Substitutions in an antibody Fv against a bacterial cupin

The target was a bacterial cupin type-2 domain-containing protein: MPNILRATDRPTDAPRTIKFEGGHYGADVSFFAVVSDPGKRVGLHVHPYTEIWMVQEGMVRFRAGEEIVEAEPGDIMIVEPETAHGFENIGDGVLKMMCIHDAPGITQTFLDPDDA

The starting Fv, numbered sequentially along each chain, was: VH: EVQLQESGPSLVKPSQTLSLTCSVTGDVKSVNAVSWIRKFPGNKLEYMGYILNDGRTYYHPSLKSRISITRDTSKNQYYLQLNSVTTEDTATYYCASSPYPVWGAGTTVTVSS VL: DIVLTQSPATLSVTPGDSVSLSCRASQSVNFALHWYQQKSHESPRLLIKYARTLLSGIPSRFSGSGSGTDFTLSINSVETEDFGMYFCQQLDQLPYTFGGGTKLEIK

This is the structural model for those sequences.
Amino acid sequence: MPNILRATDRPTDAPRTIKFEGGHYGADVSFFAVVSDPGKRVGLHVHPYTEIWMVQEGMVRFRAGEEIVEAEPGDIMIVEPETAHGFENIGDGVLKMMCIHDAPGITQTFLDPDDA
Amino acid sequence: EVQLQESGPSLVKPSQTLSLTCSVTGDVKSVNAVSWIRKFPGNKLEYMGYILNDGRTYYHPSLKSRISITRDTSKNQYYLQLNSVTTEDTATYYCASSPYPVWGAGTTVTVSS
Amino acid sequence: DIVLTQSPATLSVTPGDSVSLSCRASQSVNFALHWYQQKSHESPRLLIKYARTLLSGIPSRFSGSGSGTDFTLSINSVETEDFGMYFCQQLDQLPYTFGGGTKLEIK
């Protein structure tokens, strides 16, 4: 019997961004399914594991290490462990992207505590 | 595979600066950060801090006033400096890689008059 | 700081016995817990990452379980090469912290 997390079971006031930690279900990966309004950003942080970003809708600018990269739907970005990274929605509409974490739980260390 | 090896003095006098080197060989490009960890007599381990490939550092709050972690990318070497040591800094010092945590063999440092 | 408490401090067993080592955290560390082995005169060796993921090359008699605050390292049918120190490390929050260790020794 598969485990099913129904969208209709989420509270109506739940955040639009979905946080899924796979360890609770025997999986070794976790993710954020990001929904972000224009101009919103996430500050620089690191993980002890690889993170994979796939843009589904909208346009993103993100920093990875010393690189600043703009990405659009269909682009896949791979962030190596212990690499400082963050992003900003630079489009006119909503940004939707998958941020896959190669661990059963999500660990984030923000480099500026005010960004946490 | 990657290998890490610590080197430096085995004896340091109180109030002096402890300086250690971590040399990284093998698959050096797989190393995204280097951490320093020490093991006190009695097997207590303390995470001292790290340096990322972009030079950003983290230091344990109890050590922040006297610790420095640096690197030389051309030599694949990482350095620990701990100022104003006391006998309580006597420990075995390790460097370790990230994301694949390979530890060096450790170097024992005694702080004594 | 997150305190990791390992028990027992020493575990004396005969080869062939099955054992469990405990690591308890003072607050949730989610799945961000590693298990290390350190034999005499050797470097620490990572056995289990993220509570339960066995690293390549580690014998399948080792396993990890738990999440949140309670974690277990199990060894089915201890072999003579398994004697040594075992410690856990949390990497959920800085400063990262270690448990006090469990010594696995021959009875």

All structures and effects on binding described here were computed from a model's assessment of the interface, not measured.

Step 1 combined VH N32W with VL F31I/A32Q/R52W and was predicted to be deleterious. In the parent, VH Asn32 hydrogen-bonded to the backbone of target Pro81, VL Phe31 lay against target Gly23, His24 and Pro104, and VL Ala32 grazed target Thr107. VL Arg52 formed backbone hydrogen bonds and a salt bridge to target Asp28. The variant could not be placed reliably, and no single substitution can be blamed.

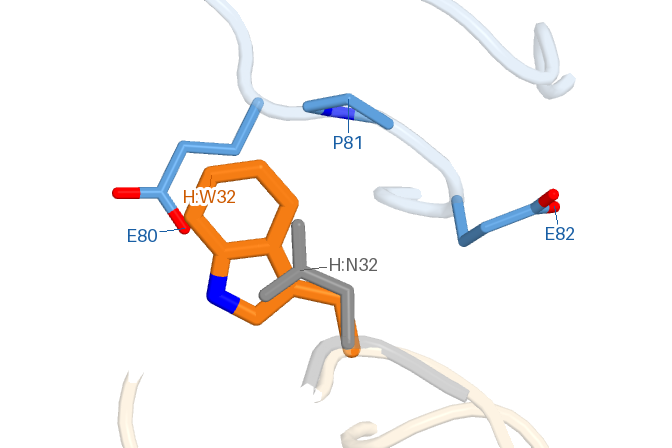
VH N32W, overlaid on the parent's pose near target Glu80, Pro81 and Glu82, with the old side chain gray, the new one orange and the target blue. Throughout, dashed lines are the polar contacts of just the one model drawn; the text counts only contacts that most of the models share.

Step 2 tried VH D54S, and the predicted effect was negative. Asp54 had only brushed target Ala84, and the variant's position was uncertain, so the contacts do not explain the loss.

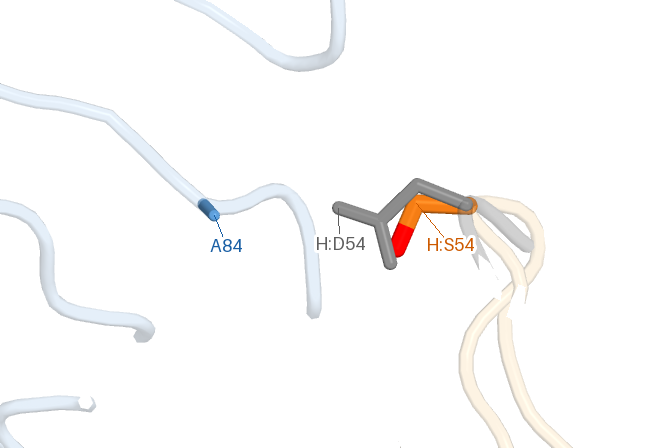
VH D54S beside target Ala84.

Step 3, VH D54E/S98T with VL N30M/L91I, was expected to give a weaker binder. VH Ser98 had rested against target Glu82 and VL Leu91 against target Pro48, while VL Asn30 hydrogen-bonded to target Glu21. A methionine side chain cannot donate that bond, which may have contributed, but there was no dependable model of the new complex.

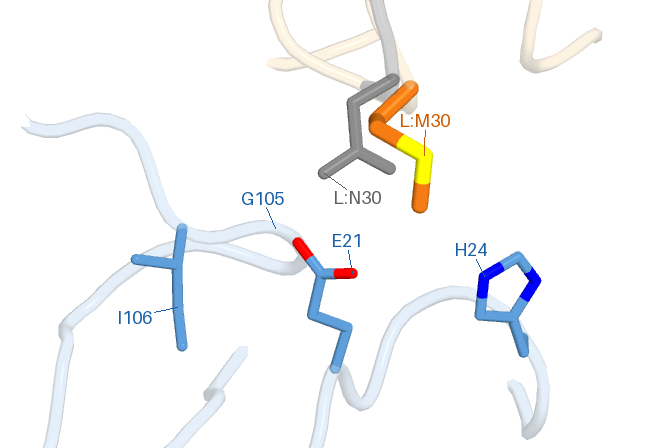
VL N30M near target Glu21, His24, Gly105 and Ile106.

Step 4 made VL Y50F, which was predicted to be beneficial and became the parent. Removing the hydroxyl gave up a hydrogen bond to the backbone of target Pro48. The ring now packed against that proline while keeping target Tyr49, Ala103 and Pro104, and VL Phe31 gained contact with target Gly105. This largely nonpolar patch apparently did not need the hydrogen bond.

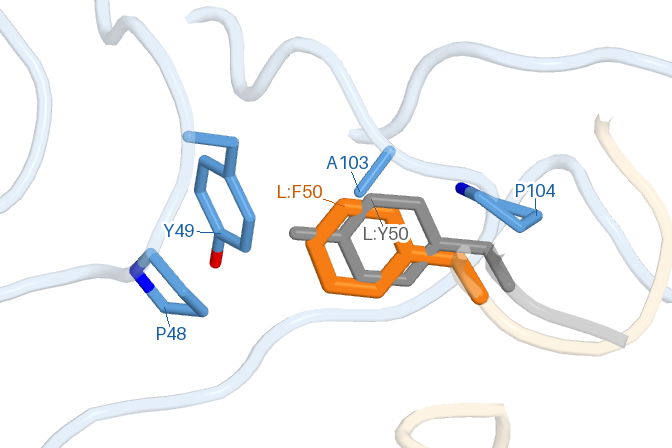
VL Y50F among target Pro48, Tyr49, Ala103 and Pro104.

Step 5, VH A33M/D54E with VL D92E, was superior by the score and was carried forward. VH Met33 lay against target Glu82, as alanine had, and VH Glu54 turned a glancing contact with target Ala84 into packing. VL Glu92 only skimmed target Ile106 and Thr107, and VL Leu91 loosened from target Pro48. Longer side chains may have bridged the gap better, though their contributions were not separated.

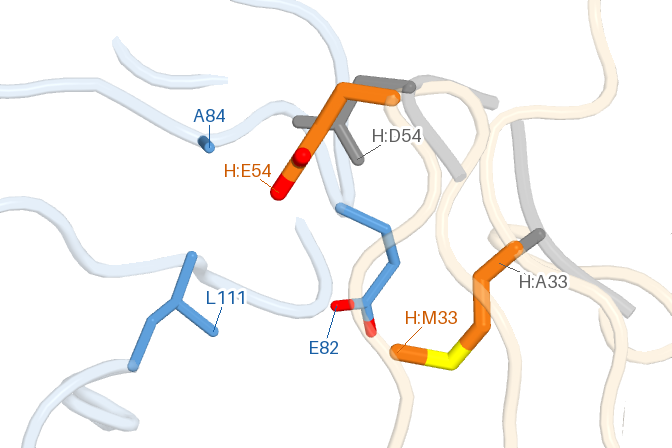
VH A33M/D54E near target Glu82, Ala84 and Leu111.

Step 6 paired VH R56Y with VL R52W. The predicted effect was positive, and both were kept. Where VH Arg56 had packed only against target Leu111, tyrosine also covered target Leu44 and Ala84. VL Trp52 gave up arginine's salt bridge and its bonds to the backbone of target Gly23 and Ala27, but hydrogen-bonded to target Asp28 and lay against target Gly23 and Pro104. VH Glu54 gained target Gly65 and a backbone bond to target Ala84, while VH Ser98 left target Glu82. Broad rings plausibly suited these nonpolar surfaces better than flexible, charged chains.

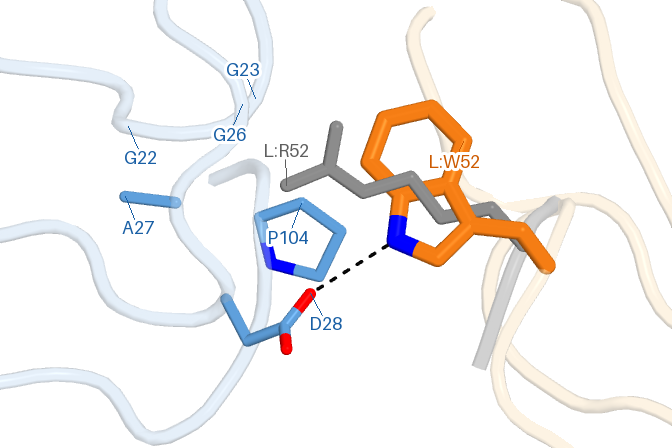
VL R52W near target Gly23, Ala27, Asp28 and Pro104.

Step 7, VH M33A/Y56N with VL F50Y, was expected to give a far weaker binder. VH Asn56 kept target Leu111 but lost Leu44 and Ala84, and VH Glu54 lost target Gly65. VH Ala33 still met target Glu82. VL Tyr50 held its packing and bonded to target Thr107, although VL Phe31 lost target Gly105. The two smaller VH side chains seem the likelier cause.

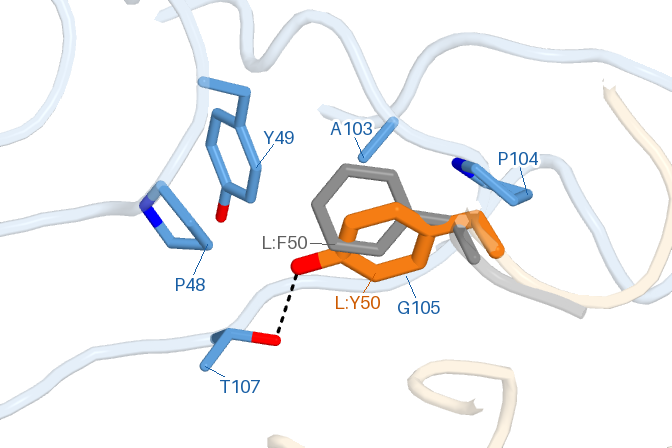
VL F50Y near target Pro48, Tyr49, Pro104 and Thr107.

Step 8 introduced VH L52W alone and was predicted to be strongly deleterious. Leucine had packed against target Leu111, and tryptophan added target Val46 and Glu82. However, VH Asn32 lost its hydrogen bond to target Glu80, VH Glu54 its packing with target Ala84, and VH Tyr56 its contact with target Leu44. The bulky ring probably made its own contacts at its neighbors' expense.

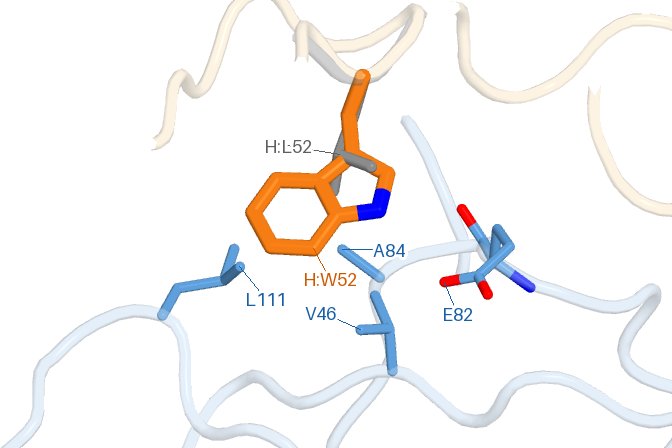
VH L52W among target Val46, Glu82, Ala84 and Leu111.

Step 9 tested VL F50Y by itself. It was predicted to be neutral, and phenylalanine stayed. Tyrosine covered the same patch and bonded to target Thr107, while VL Leu94 lost target Thr109. The advantage seen in step 4 thus seemed to depend on context, and the loss in step 7 pointed more firmly to the VH pair.

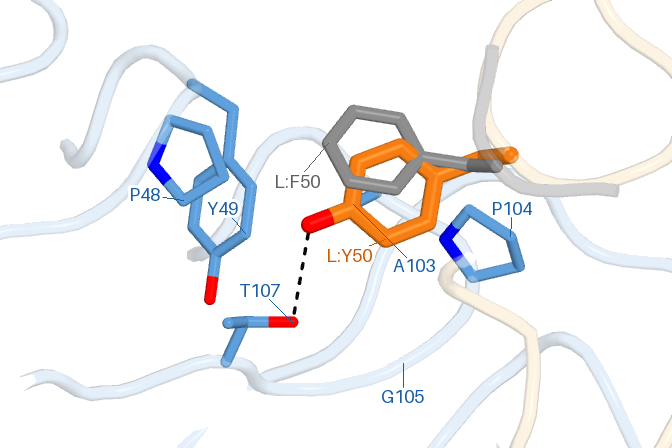
VL F50Y beside target Pro48, Tyr49, Ala103 and Thr107.

Step 10, VH Y50G with VL F50H, was inferior by the score. Glycine removed the faint contacts of VH Tyr50 with target Thr109 and Leu111. VL His50 retained phenylalanine's partners and bonded to the backbone of target Pro48. Either a more polar ring on that patch or a more flexible VH backbone could have been responsible.

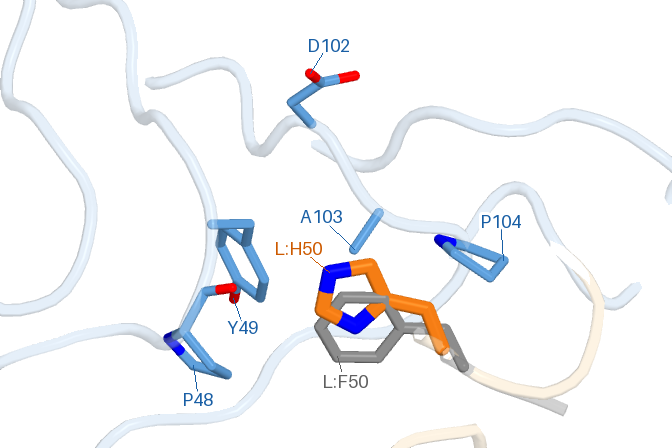
VL F50H among target Pro48, Tyr49, Asp102, Ala103 and Pro104.

For step 11, VH N32D/Y50I with VL N30S/Y96G, the predicted effect was strongly negative. VH Asn32 and VL Asn30 had hydrogen-bonded to target Glu80 and Glu21 respectively, whereas both tyrosines were marginal. No reliable arrangement emerged. Aspartate would bring a negative charge near target Glu80 and Glu82, so repulsion is plausible, though it was not isolated.

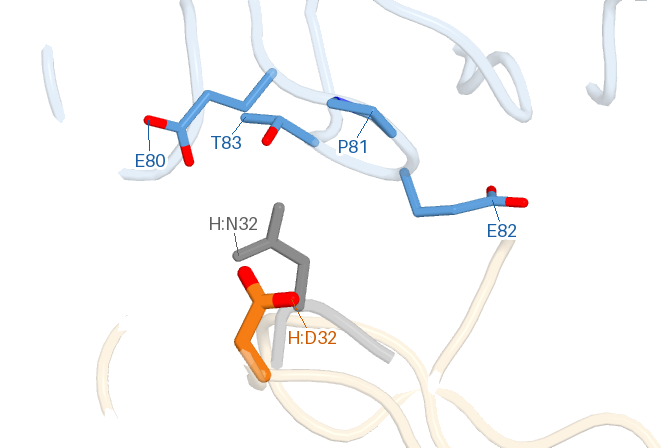
VH N32D near target Glu80, Pro81, Glu82 and Thr83.

Step 12 combined VH Y50Q with VL L55M and was about equal by the score, leaving the parent unchanged. Neither new residue made lasting contact with the target. VH Ser98 regained target Glu82 and VL Glu92 bonded to target Thr107, without net benefit. The VH Tyr50 ring appeared dispensable.

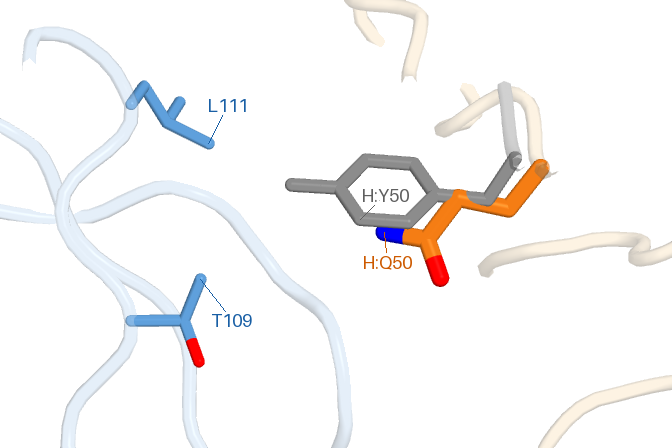
VH Y50Q with target Thr109 and Leu111.

Step 13, VH Y50Q/P99A with VL Q93K/Y96P, was expected to give a stronger binder and became the parent. VH Pro99 had rested on target Pro81, whereas Ala99 met target Pro48. The other new residues had no consistent target partner. The VH Ser98 and VL Glu92 contacts from step 12 returned, but they had not been enough then. Removing one proline and adding another may have reshaped the loops, although the contacts do not settle this.

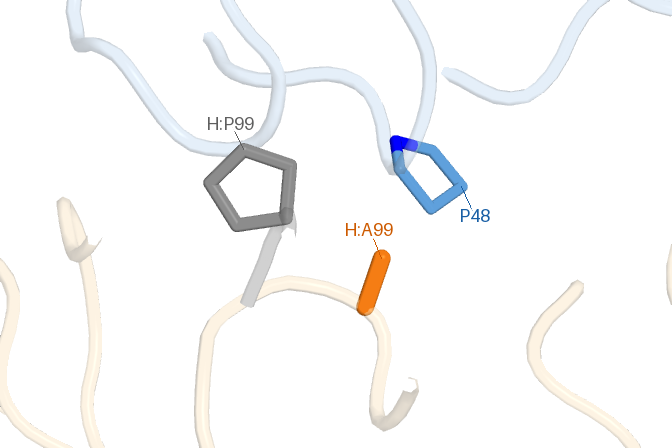
VH P99A beside target Pro48, with the earlier binder overlaid on the new pose.

Step 14 made VL L91P and was predicted to be deleterious. Leucine had lightly touched target Pro48 and Thr107, and proline reached only the latter. VH Tyr100 gained target Tyr49 while VH Ser98 lost target Glu82, suggesting that the backbone constraint was felt across both chains.

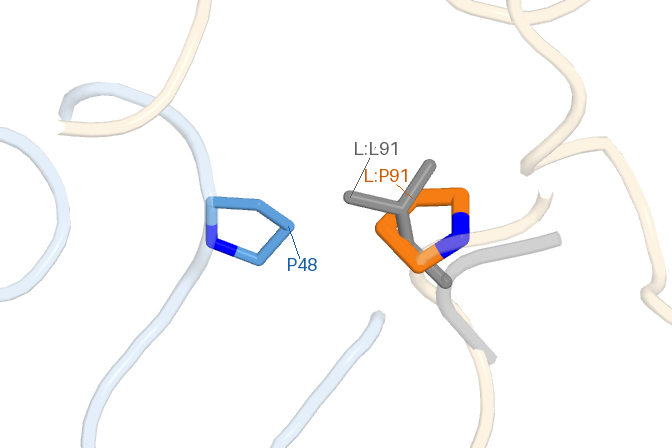
VL L91P beside target Pro48.

In step 15, VL L94M was predicted to be neutral and was not adopted. Both side chains lay against target Thr109, which apparently accepted either of these similarly sized hydrophobic residues.

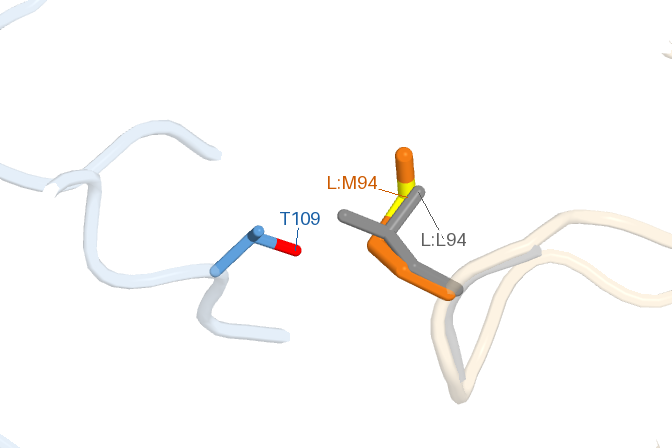
VL L94M beside target Thr109.

Step 16, VH Y56M with VL W52H/L91I, was inferior by the score. VH Met56 kept target Leu111 but lost Leu44. VL His52 preserved the bond to target Asp28 and the contact with Pro104, but no longer covered target Gly23. VL Ile91 packed against target Pro48, which seemingly could not offset the loss of the large rings.

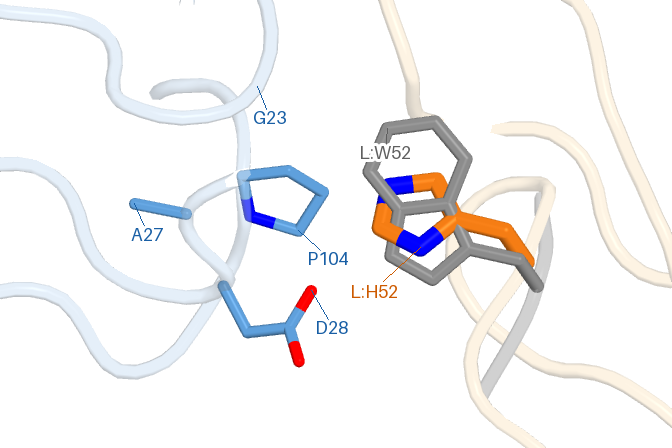
VL W52H near target Gly23, Ala27, Asp28 and Pro104.

The best design was therefore the one from step 13, carrying VH A33M/Y50Q/D54E/R56Y/P99A and VL Y50F/R52W/D92E/Q93K/Y96P. It was expected to be a far stronger binder than the start, and its interface was modelled with confidence.

Its sequence was: VH: EVQLQESGPSLVKPSQTLSLTCSVTGDVKSVNMVSWIRKFPGNKLEYMGQILNEGYTYYHPSLKSRISITRDTSKNQYYLQLNSVTTEDTATYYCASSAYPVWGAGTTVTVSS VL: DIVLTQSPATLSVTPGDSVSLSCRASQSVNFALHWYQQKSHESPRLLIKFAWTLLSGIPSRFSGSGSGTDFTLSINSVETEDFGMYFCQQLEKLPPTFGGGTKLEIK

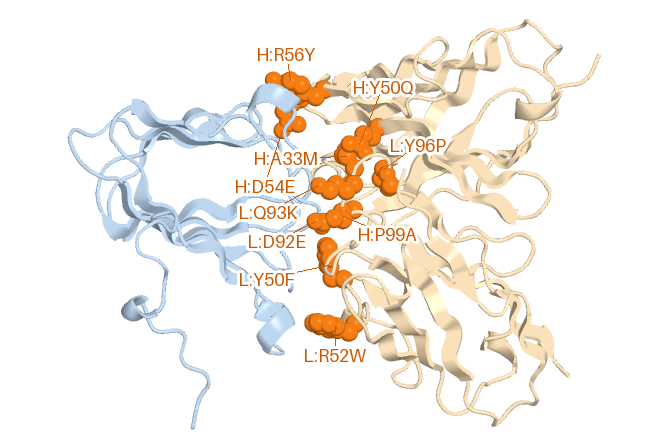
The whole final complex, with the target pale blue, the binder pale orange and side chains that differ from the start as orange spheres.

Against this target, the predictions favored aromatic rings on three patches. These were phenylalanine at VL 50 over target Pro48, Tyr49, Ala103 and Pro104 (tyrosine later did about as well), tryptophan at VL 52 by target Gly23, Asp28 and Pro104, and tyrosine at VH 56 across target Leu44 and Leu111. Favored designs also kept neutral hydrogen-bond donors, VH Asn32 and VL Asn30, facing target Glu80 and Glu21. They placed VH Met33 against target Glu82, VH Glu54 at target Gly65 and Ala84, and VH Ala99 against target Pro48. Most of these preferences came from grouped substitutions and are best read as combinations.

The single substitutions argued for leucine over tryptophan at VH 52, and against serine at VH 54 or proline at VL 91. More tentatively, the predictions disfavored smaller side chains at VH 56 and VL 52, and a negative charge at VH 32 beside the target's glutamates.